# Designing a minibinder against interleukin 17a/f1

A protein surface that mixes greasy side chains, arginines and exposed backbone poses an awkward chemical problem. A binder has to cover the nonpolar patches, accommodate the charges and replace the hydrogen bonds of any water it displaces. The target here, interleukin 17a/f1 from Nothobranchius, presented just such a surface, built from strands and flanking loops.

Target sequence: MPCGEDCYHANRRETQYFKHVSDLWNSSVAPWTLQNRPNVGGQYGSIQEAVCTTCQIENMIAKPIKVQISVLRRMAAGTDHIWCRCPTEVTVGCTCVRKQ

Starting minibinder, 89 residues: NKYMKKELKKALKQIEKYLKKIKKRENMTDKEAKELMIEIAKFLQKTQQKLILSGMIIFEVDDNATKEDLKVIADALEENKESIKKLLQ

Computed backbone of the complex, before any changes:
């Protein structure tokens, strides 16, 4: 269940904008492939994520770069419904980091 | 950069078009509203993937959605619009 505990009412007034910009995504030696992650409860709207492969630099490993987004889900609430804003992380690319 | 600004402006224009359609939702059937929601959901997911935006709001559509749910979608689009405008500053 992706967001039952962290649910807000969708008409919440507070705007939160979190920005993660990776300056390394377009020069990375840690290539990735793209894989679809299905949304829970919906027919449409899969999230596409990066999946790390390998690091092309010796003695380094590939690590995912993640950003946070929000997914609105229509959920049953008794005989009615609510819209929940569910925070989720999406892997958008990969970078090489040193091994310990 | 130029590519990012161009794509952000395209997204902003498309969001404004969707907001105009939603203002006319009382003239829609629930089927028409569901079809519009699906179109918007696909647009937002492609926009997220292309632009790698943090804080973007996307949504799911289920079989029980009605035209009244378009109000929630409009509020999310307004938030996305404001976030995109800040990036264009």
């Amino acid at each position: 269940m992706p967001c039952g505990e962290d649910c807000y009412h969708a008409n919440r007034r507070e705007t939160q904008y979190f920005k993660h910009v990776s300056d390394l995504w377009n020069s990375s030696v840690a290539p990735w492939t793209l894989q679809n992650r299905p949304n829970v409860g919906g027919q449409y709207g899969s999230i596409q994520e990066a999946v790390c492969t390998t690091c092309q630099i010796e003695n380094m490993i590939a690590k995912p770069i993640k950003v946070q987004i929000s997914v609105l889900r229509r959920m049953a609430a008794g005989t009615d419904h609510i819209w929940c804003r569910c925070p989720t992380e999406v892997t958008v690319g990969c970078t090489c980091v040193r091994k310990q | 950069n130029k590519y990012m600004k161009k794509e952000l402006k395209k997204a902003l224009k498309q969001i404004e078009k969707y907001l105009k359609k939603i203002k006319k939702r009382e003239n829609m059937t629930d089927k028409e509203a569901k079809e519009l929601m699906i179109e918007i959901a696909k647009f937002l997911q492609k926009t997220q993937q292309k632009l790698i935006l943090s804080g973007m709001i996307i949504f799911e559509v289920d079989d029980n959605a009605t035209k009244e749910d378009l109000k929630v979608i409009a509020d999310a689009l307004e938030e996305n619009k404001e976030s995109i405008k800040k990036l264009l500053q």

All structures and binding effects described here were computed, not measured.

In the starting model, binder residues 55 to 60 ran alongside a target strand, pairing with the backbone of its Gln68, Ser70 and Leu72. The binder's second helix lay against the target loop around Tyr44, while its third helix reached the target's Trp83, Arg85 and Tyr17. Each step mutated the current lead, the best binder so far, and was compared with it.

## Step 1: p.Lys42His + p.Met56Phe + p.Ala76Glu

The predicted verdict on these mutations was reduced binding. Binder Glu76 gained a salt bridge to the target's Arg85 and packed on its Leu72, and His42 kept the contact with target Tyr44. Phe56, however, lost the backbone hydrogen bond that Met56 had made to target Ser70. Disturbed strand pairing may have outweighed the new charge pair.

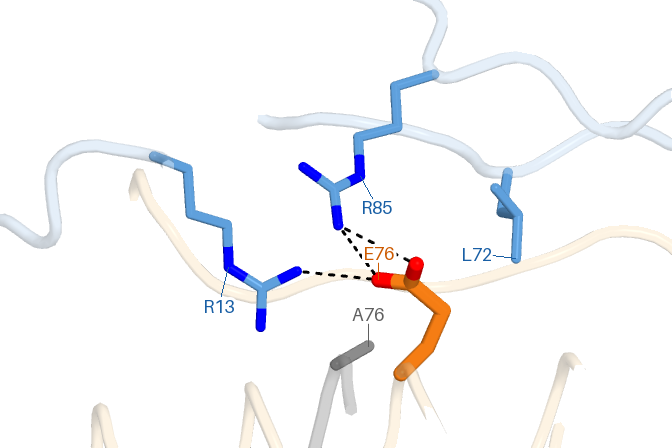
p.Ala76Glu near target Leu72 and Arg85, with the old side chain gray, the new one orange and target residues blue. Here and below, any dashes link polar atoms that lie close in one sampled model; the description keeps to bonds found in a majority of the models.

## Step 2: p.Gln45Arg + p.Gln48Ser + p.Ile57Gly + p.Asn64Asp

Modeling suggested that this set greatly loosened binding, and no reliable pose emerged. In the lead, binder Gln45 had hydrogen-bonded to the target backbone at Gly45 and Ser46, while Asn64 had bonded through its own backbone to target Arg74. Binder Gln48 and Ile57 had covered target Ile69 and Leu72, respectively. Serine and glycine offer far less packing surface, and glycine favors strands poorly, but no single cause could be isolated.

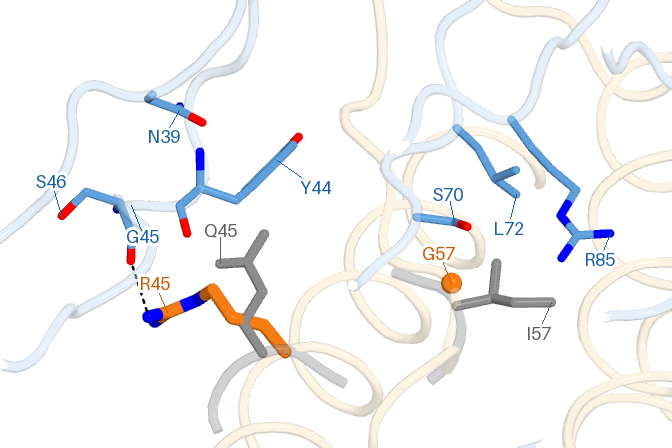
p.Gln45Arg and p.Ile57Gly with target Gly45, Ser46 and Leu72.

## Step 3: p.Gln45Asn + p.Asn64Glu + p.Asp69Met + p.Leu87Val

The computed outcome was a steep decline, with no trustworthy placement of the binder. Its Asp69 had formed a salt bridge with target Arg74 and hydrogen bonds with target His81 and Trp83, roles that methionine cannot fill. The shorter Asn45 and Val87 may also have struggled to reach the target's Gly45 loop and Tyr17, respectively.

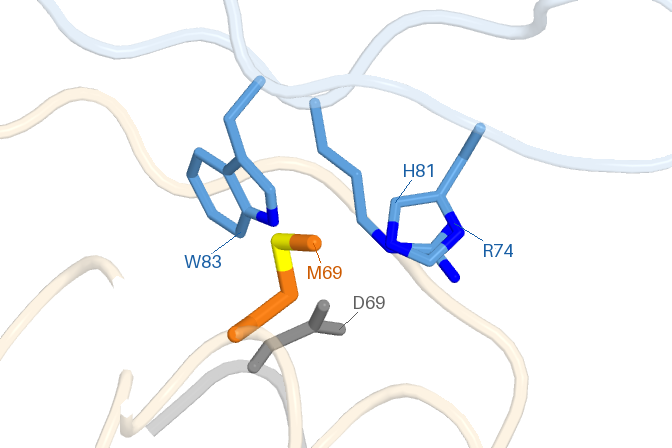
p.Asp69Met, laid onto the earlier pose, with target Arg74, His81 and Trp83.

## Step 4: p.Gln49Asn + p.Asp63Glu + p.Ala65Gln

This trio was predicted to be favorable for binding and became the current lead. Binder Gln49 had simply rested on the target's Gln48. Asn49, one carbon shorter, hydrogen-bonded to the target backbone at Ser46 and Gln48 and packed on its Ile47 too. Binder Gln65 picked up target Trp83 as Ile73 let go of it, and Glu63 lost the hydrogen bond to target Gln43. The well-placed amide at 49 was a plausible, though unisolated, source of the gain.

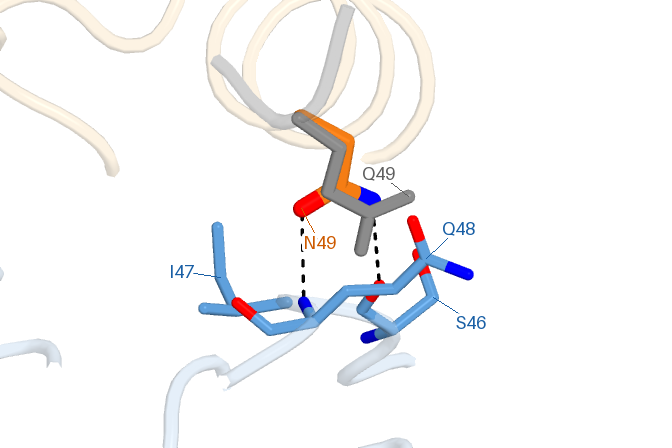
p.Gln49Asn with target Ser46, Ile47 and Gln48.

## Step 5: p.Asn64Glu + p.Ala76Ile + p.Ile84Leu

I'd call this set a heavy loser for predicted binding, and the model found no convincing pose. Binder Asn64 and Ala76 had only grazed target Arg74 and Leu72, and Ile84 had no stable partner, so the old contacts did not explain the result.

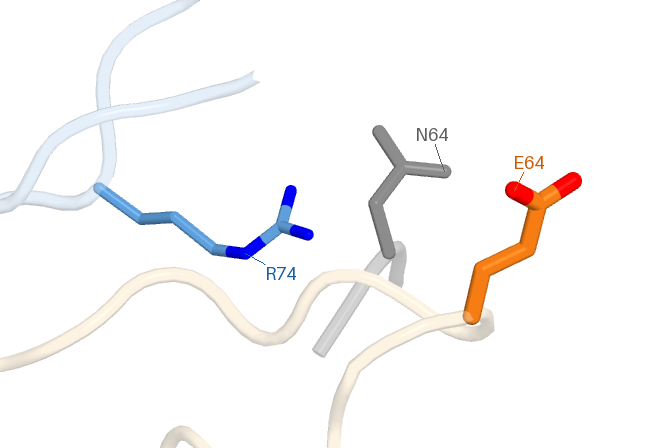
p.Asn64Glu, laid onto the earlier pose, with target Arg74.

## Step 6: p.Ile58Val + p.Asn64Arg

The modeled verdict on this pair was sharply reduced binding. Binder Ile58 had packed against the target's Ile47, Ile69 and Val71. Valine, one carbon smaller, kept the backbone bonds but reached only Val71. Binder Arg64 brought a positive charge close to target Arg74, and Glu60 lost its backbone bond to target Leu72. Underpacking and repulsion may both have contributed, despite new contacts with target Tyr8.

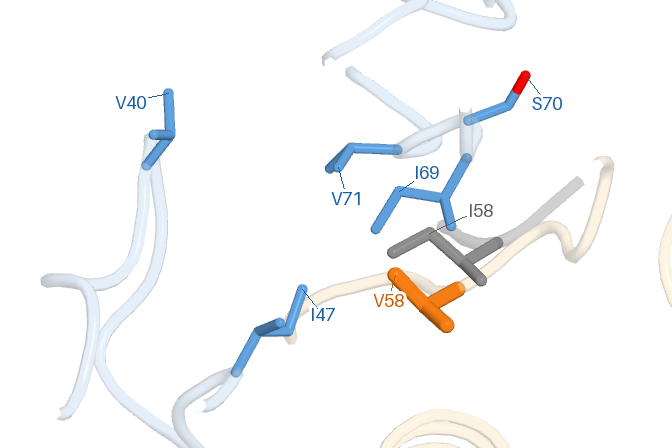
p.Ile58Val with target Ile47, Ile69 and Val71.

## Step 7: p.Lys2Leu + p.Lys9Arg + p.Ser54Glu + p.Gln65Pro

The modeled complex suggested that these mutations tightened binding, and they were carried forward. Binder Ser54 had only brushed the target, whereas Glu54 made a backbone hydrogen bond with target Lys19 and packed on its Val67. Pro65 gave up target Trp83, but nearby binder Asp62 gained a salt bridge to target Arg74, perhaps because proline restrained the loop. Binder Gln45 also bonded to the backbone of target Tyr44, while Leu2 and Arg9 made no lasting contact.

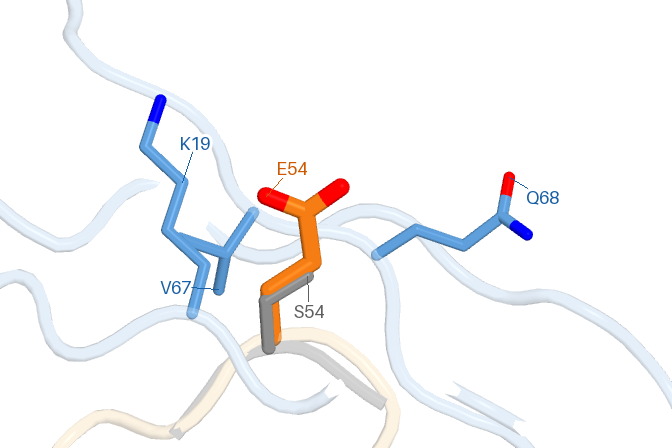
p.Ser54Glu with target Lys19, Val67 and Gln68.

## Step 8: p.Lys34Met + p.Glu54Lys + p.Leu87His

With these changes, predicted binding declined steeply. Binder Lys54 shifted from the target's Lys19 and Val67 to its Gln16 and Phe18, and Met34 settled on target Tyr44. Binder Leu87 had by now been packing on target Phe18, but His87 sat against target Tyr17 and Lys19 instead. Binder Leu53 also left Phe18. The contacts showed a rearranged patch without identifying a culprit.

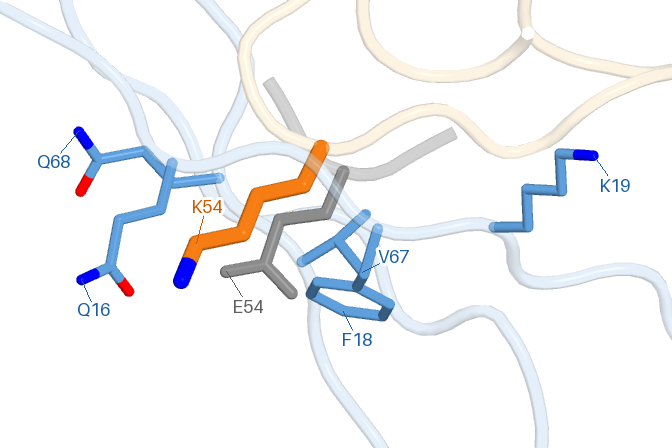
p.Glu54Lys with target Gln16, Phe18, Lys19 and Val67.

## Step 9: p.Met4Lys + p.Glu60Arg + p.Glu79Ala

This combination was computed to be strongly unfavorable. Binder Arg60 kept its backbone bond to target Leu72 but replaced a salt bridge to target Arg73 with like-charge proximity. Ala79 dropped the bridge to target Arg85, and binder Asp62 lost its bridge to target Arg74. Losing charge partners along this basic face probably outweighed the new hydrogen bond from binder Lys4 to target His20.

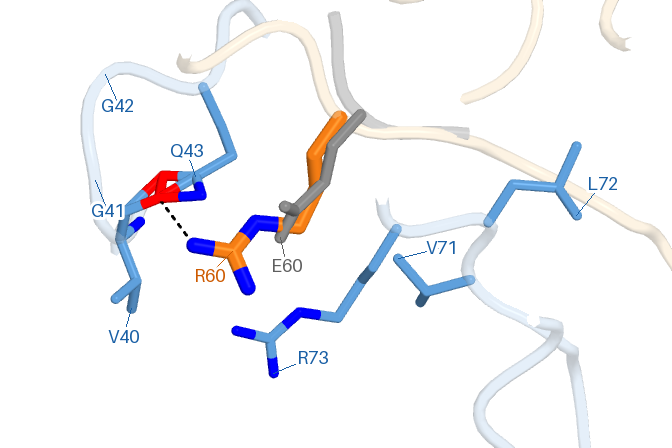
p.Glu60Arg with target Gly41, Gly42, Leu72 and Arg73.

## Step 10: p.Asn49Trp + p.Glu54Trp

I'd call the two tryptophans a loser for modeled binding. Both found surface to cover, Trp49 on target residues including Leu34 and Val92, and Trp54 on target Val67, Ile69 and Val92. Yet the pose shifted, both positions lost their hydrogen bonds to the target backbone, and binder Gln45 lost several loop contacts. Added bulk seemed a poor trade for polar fit.

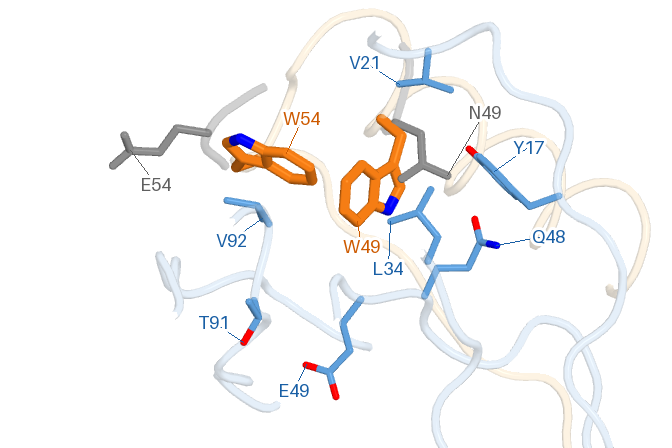
p.Asn49Trp and p.Glu54Trp, with the old binder laid onto the new pose, near target Leu34, Gln48 and Val92.

## Step 11: p.Glu54Thr + p.Ile57Ser + p.Phe59Glu + p.Ser83Met

The predicted verdict was much weaker binding, without a dependable pose. Binder Ile57 and Phe59 had both packed on target Leu72, and polar replacements would be expected to cover it poorly. Met83 also removed the serine hydroxyl from a position that had bonded to the backbone of target Gln16. The part played by Thr54 could not be separated.

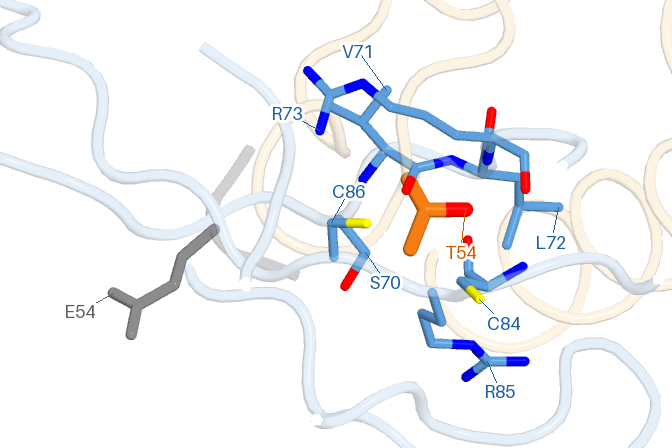
p.Glu54Thr, laid onto the earlier pose, with target Ser70, Val71, Leu72 and Arg73.

## Step 12: p.Glu54Lys + p.Leu87Glu

Modeling suggested that this pair left binding about the same, so the lead stayed. Binder Lys54 lost the backbone bond to target Lys19, Glu87 moved from target Phe18 to Tyr17, and binder Leu53 and Met56 left Phe18 too. That these losses cost so little was not evident from the contacts, and it argued against blaming similar losses for step 8.

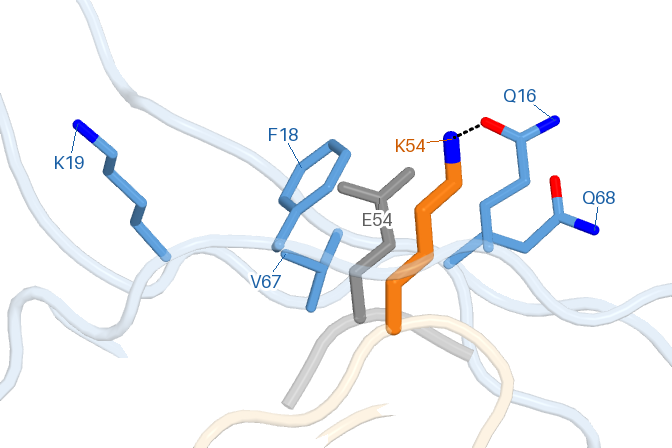
p.Glu54Lys with target Phe18, Lys19, Val67 and Gln68.

## Step 13: p.Met4Leu + p.Glu54Lys

The computed outcome was essentially no change, and the lead was retained. Binder Leu4 packed on target His20 as methionine had. This time Lys54 preserved the backbone bond to target Lys19, an interaction that needs no particular side-chain charge. Together with step 12, this suggested that an acid at 54 was dispensable.

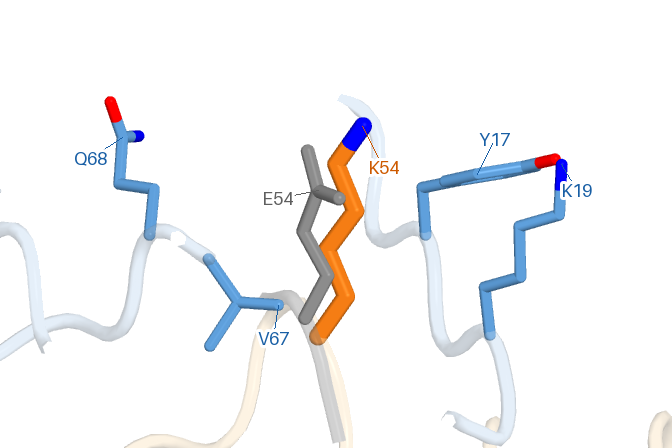
p.Glu54Lys with target Tyr17, Lys19, Val67 and Gln68.

## Step 14: p.Lys42Met + p.Asn49Gln + p.Ile52Gln

These mutations were unfavorable for predicted binding. Binder Gln52 gained hydrogen bonds to target Trp25 and the backbone of target Val92, while Met42 had no steady partner. Restoring glutamine at 49 removed the bonds to the target's Ser46 and Gln48 backbone, leaving it resting on target Leu34. This mirrored step 4 and hinted that the amide's reach mattered.

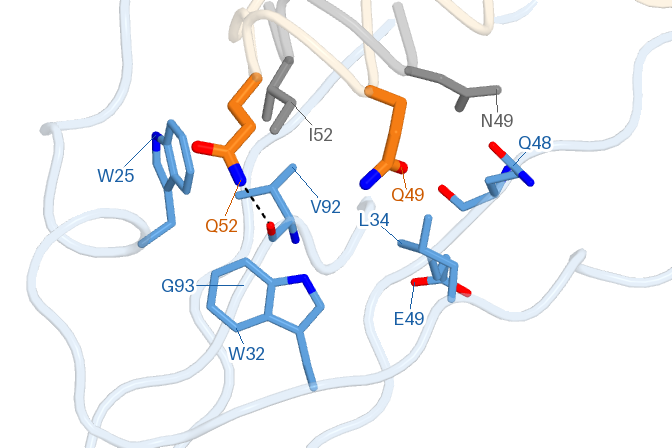
p.Ile52Gln and p.Asn49Gln with target Trp25, Leu34, Gln48 and Val92.

## Step 15: p.Lys46Glu + p.Ile52Ser

I'd call this pair a winner for predicted binding, and it became the current lead. Binder Ser52 kept the contact with target Val92 but gave up isoleucine's contact with target Val21. Position 46 had no steady partner before or after. The contacts did not explain the gain, although a more negative binder might suit this basic site.

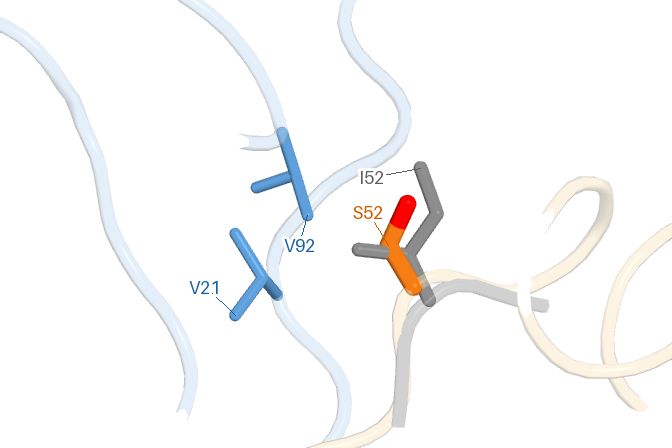
p.Ile52Ser with target Val21 and Val92.

## Step 16: p.Gln48Leu + p.Asn49Ala + p.Glu60Asp + p.Glu79Lys

The modeled verdict was greatly reduced binding. Binder Leu48 still packed on target Ile47 and Ile69, and Asp60 kept the salt bridge to target Arg73. Ala49, however, lost asparagine's hydrogen bonds, and Lys79 faced target Arg85 with a like charge where a salt bridge had been. Those two changes were the likelier causes.

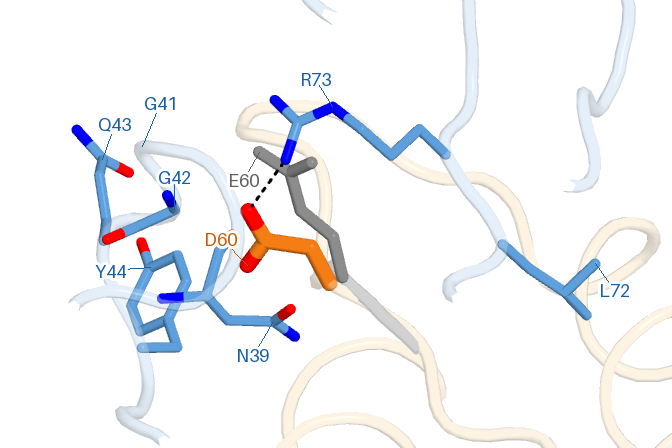
p.Glu60Asp with target Gly42, Leu72 and Arg73.

## Step 17: p.Asn1His + p.Asn49Met + p.Leu87Met

The modeled complex suggested much looser binding for this trio. Binder His1 made no stable contact, and Met87 kept leucine's packing on target Phe18. Met49 lay against the target's Gln48, Glu49 and Val92 but could not supply the amide's hydrogen bonds, while binder Glu54 lost its hold on target Gln68. Suspicion again fell on position 49.

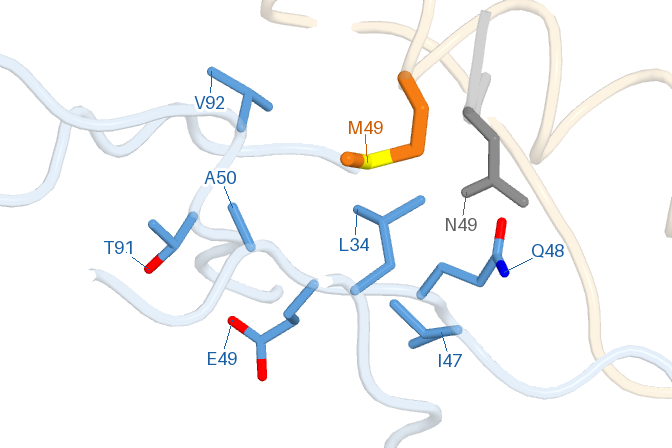
p.Asn49Met with target Ile47, Gln48, Glu49 and Val92.

## The final design and what this target wants

The best design came from step 15 and also inherited steps 4 and 7. Relative to the start, it carried p.Lys2Leu + p.Lys9Arg + p.Lys46Glu + p.Gln49Asn + p.Ile52Ser + p.Ser54Glu + p.Asp63Glu + p.Ala65Pro. It was predicted to bind far better, with a confidently modeled interface.

Final sequence: NLYMKKELRKALKQIEKYLKKIKKRENMTDKEAKELMIEIAKFLQETQNKLSLEGMIIFEVDENPTKEDLKVIADALEENKESIKKLLQ

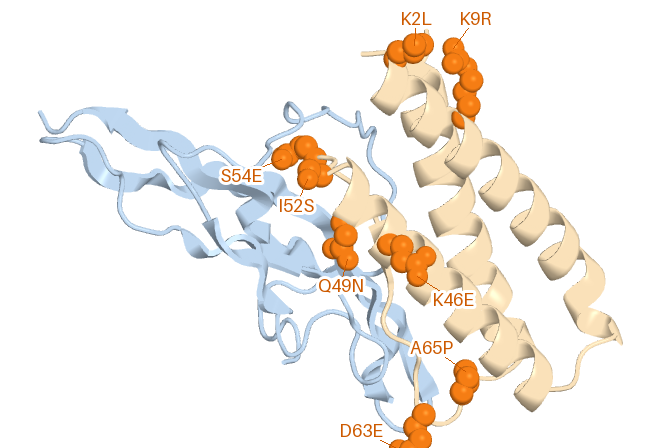
The final complex, with the target pale blue, the binder pale orange and side chains that differ from the start as orange spheres.

Because mutations always came in groups, these preferences are inferences. The predictions favored intact backbone pairing from binder residues 55 to 60, supported by hydrophobic side chains: Ile57 and Phe59 on target Leu72, and the full reach of Ile58 across target Ile47, Ile69 and Val71.

Against the target's Tyr44 to Gln48 stretch, they favored binder amides of the right length, Gln45 and especially Asn49. Every replacement of Asn49 lost its hydrogen bonds and came in a design predicted to be weaker. Along the basic face, they favored acids: binder Glu60 for target Arg73, Asp62 and Asp69 for target Arg74, and Glu79 for target Arg85. Target Phe18 was covered by binder residues including Leu53, Met56 and Leu87, though that patch tolerated some rearrangement. A small serine sufficed at binder position 52, and 54 could accept either charge.

The predictions disfavored positive charges facing the target's arginines, smaller or polar residues in the binder's strand, and bulk that displaced hydrogen bonds to the target backbone. Binder Asn64 also deserved caution, since every design that changed it fared far worse in the models, although its sparse contacts did not reveal why.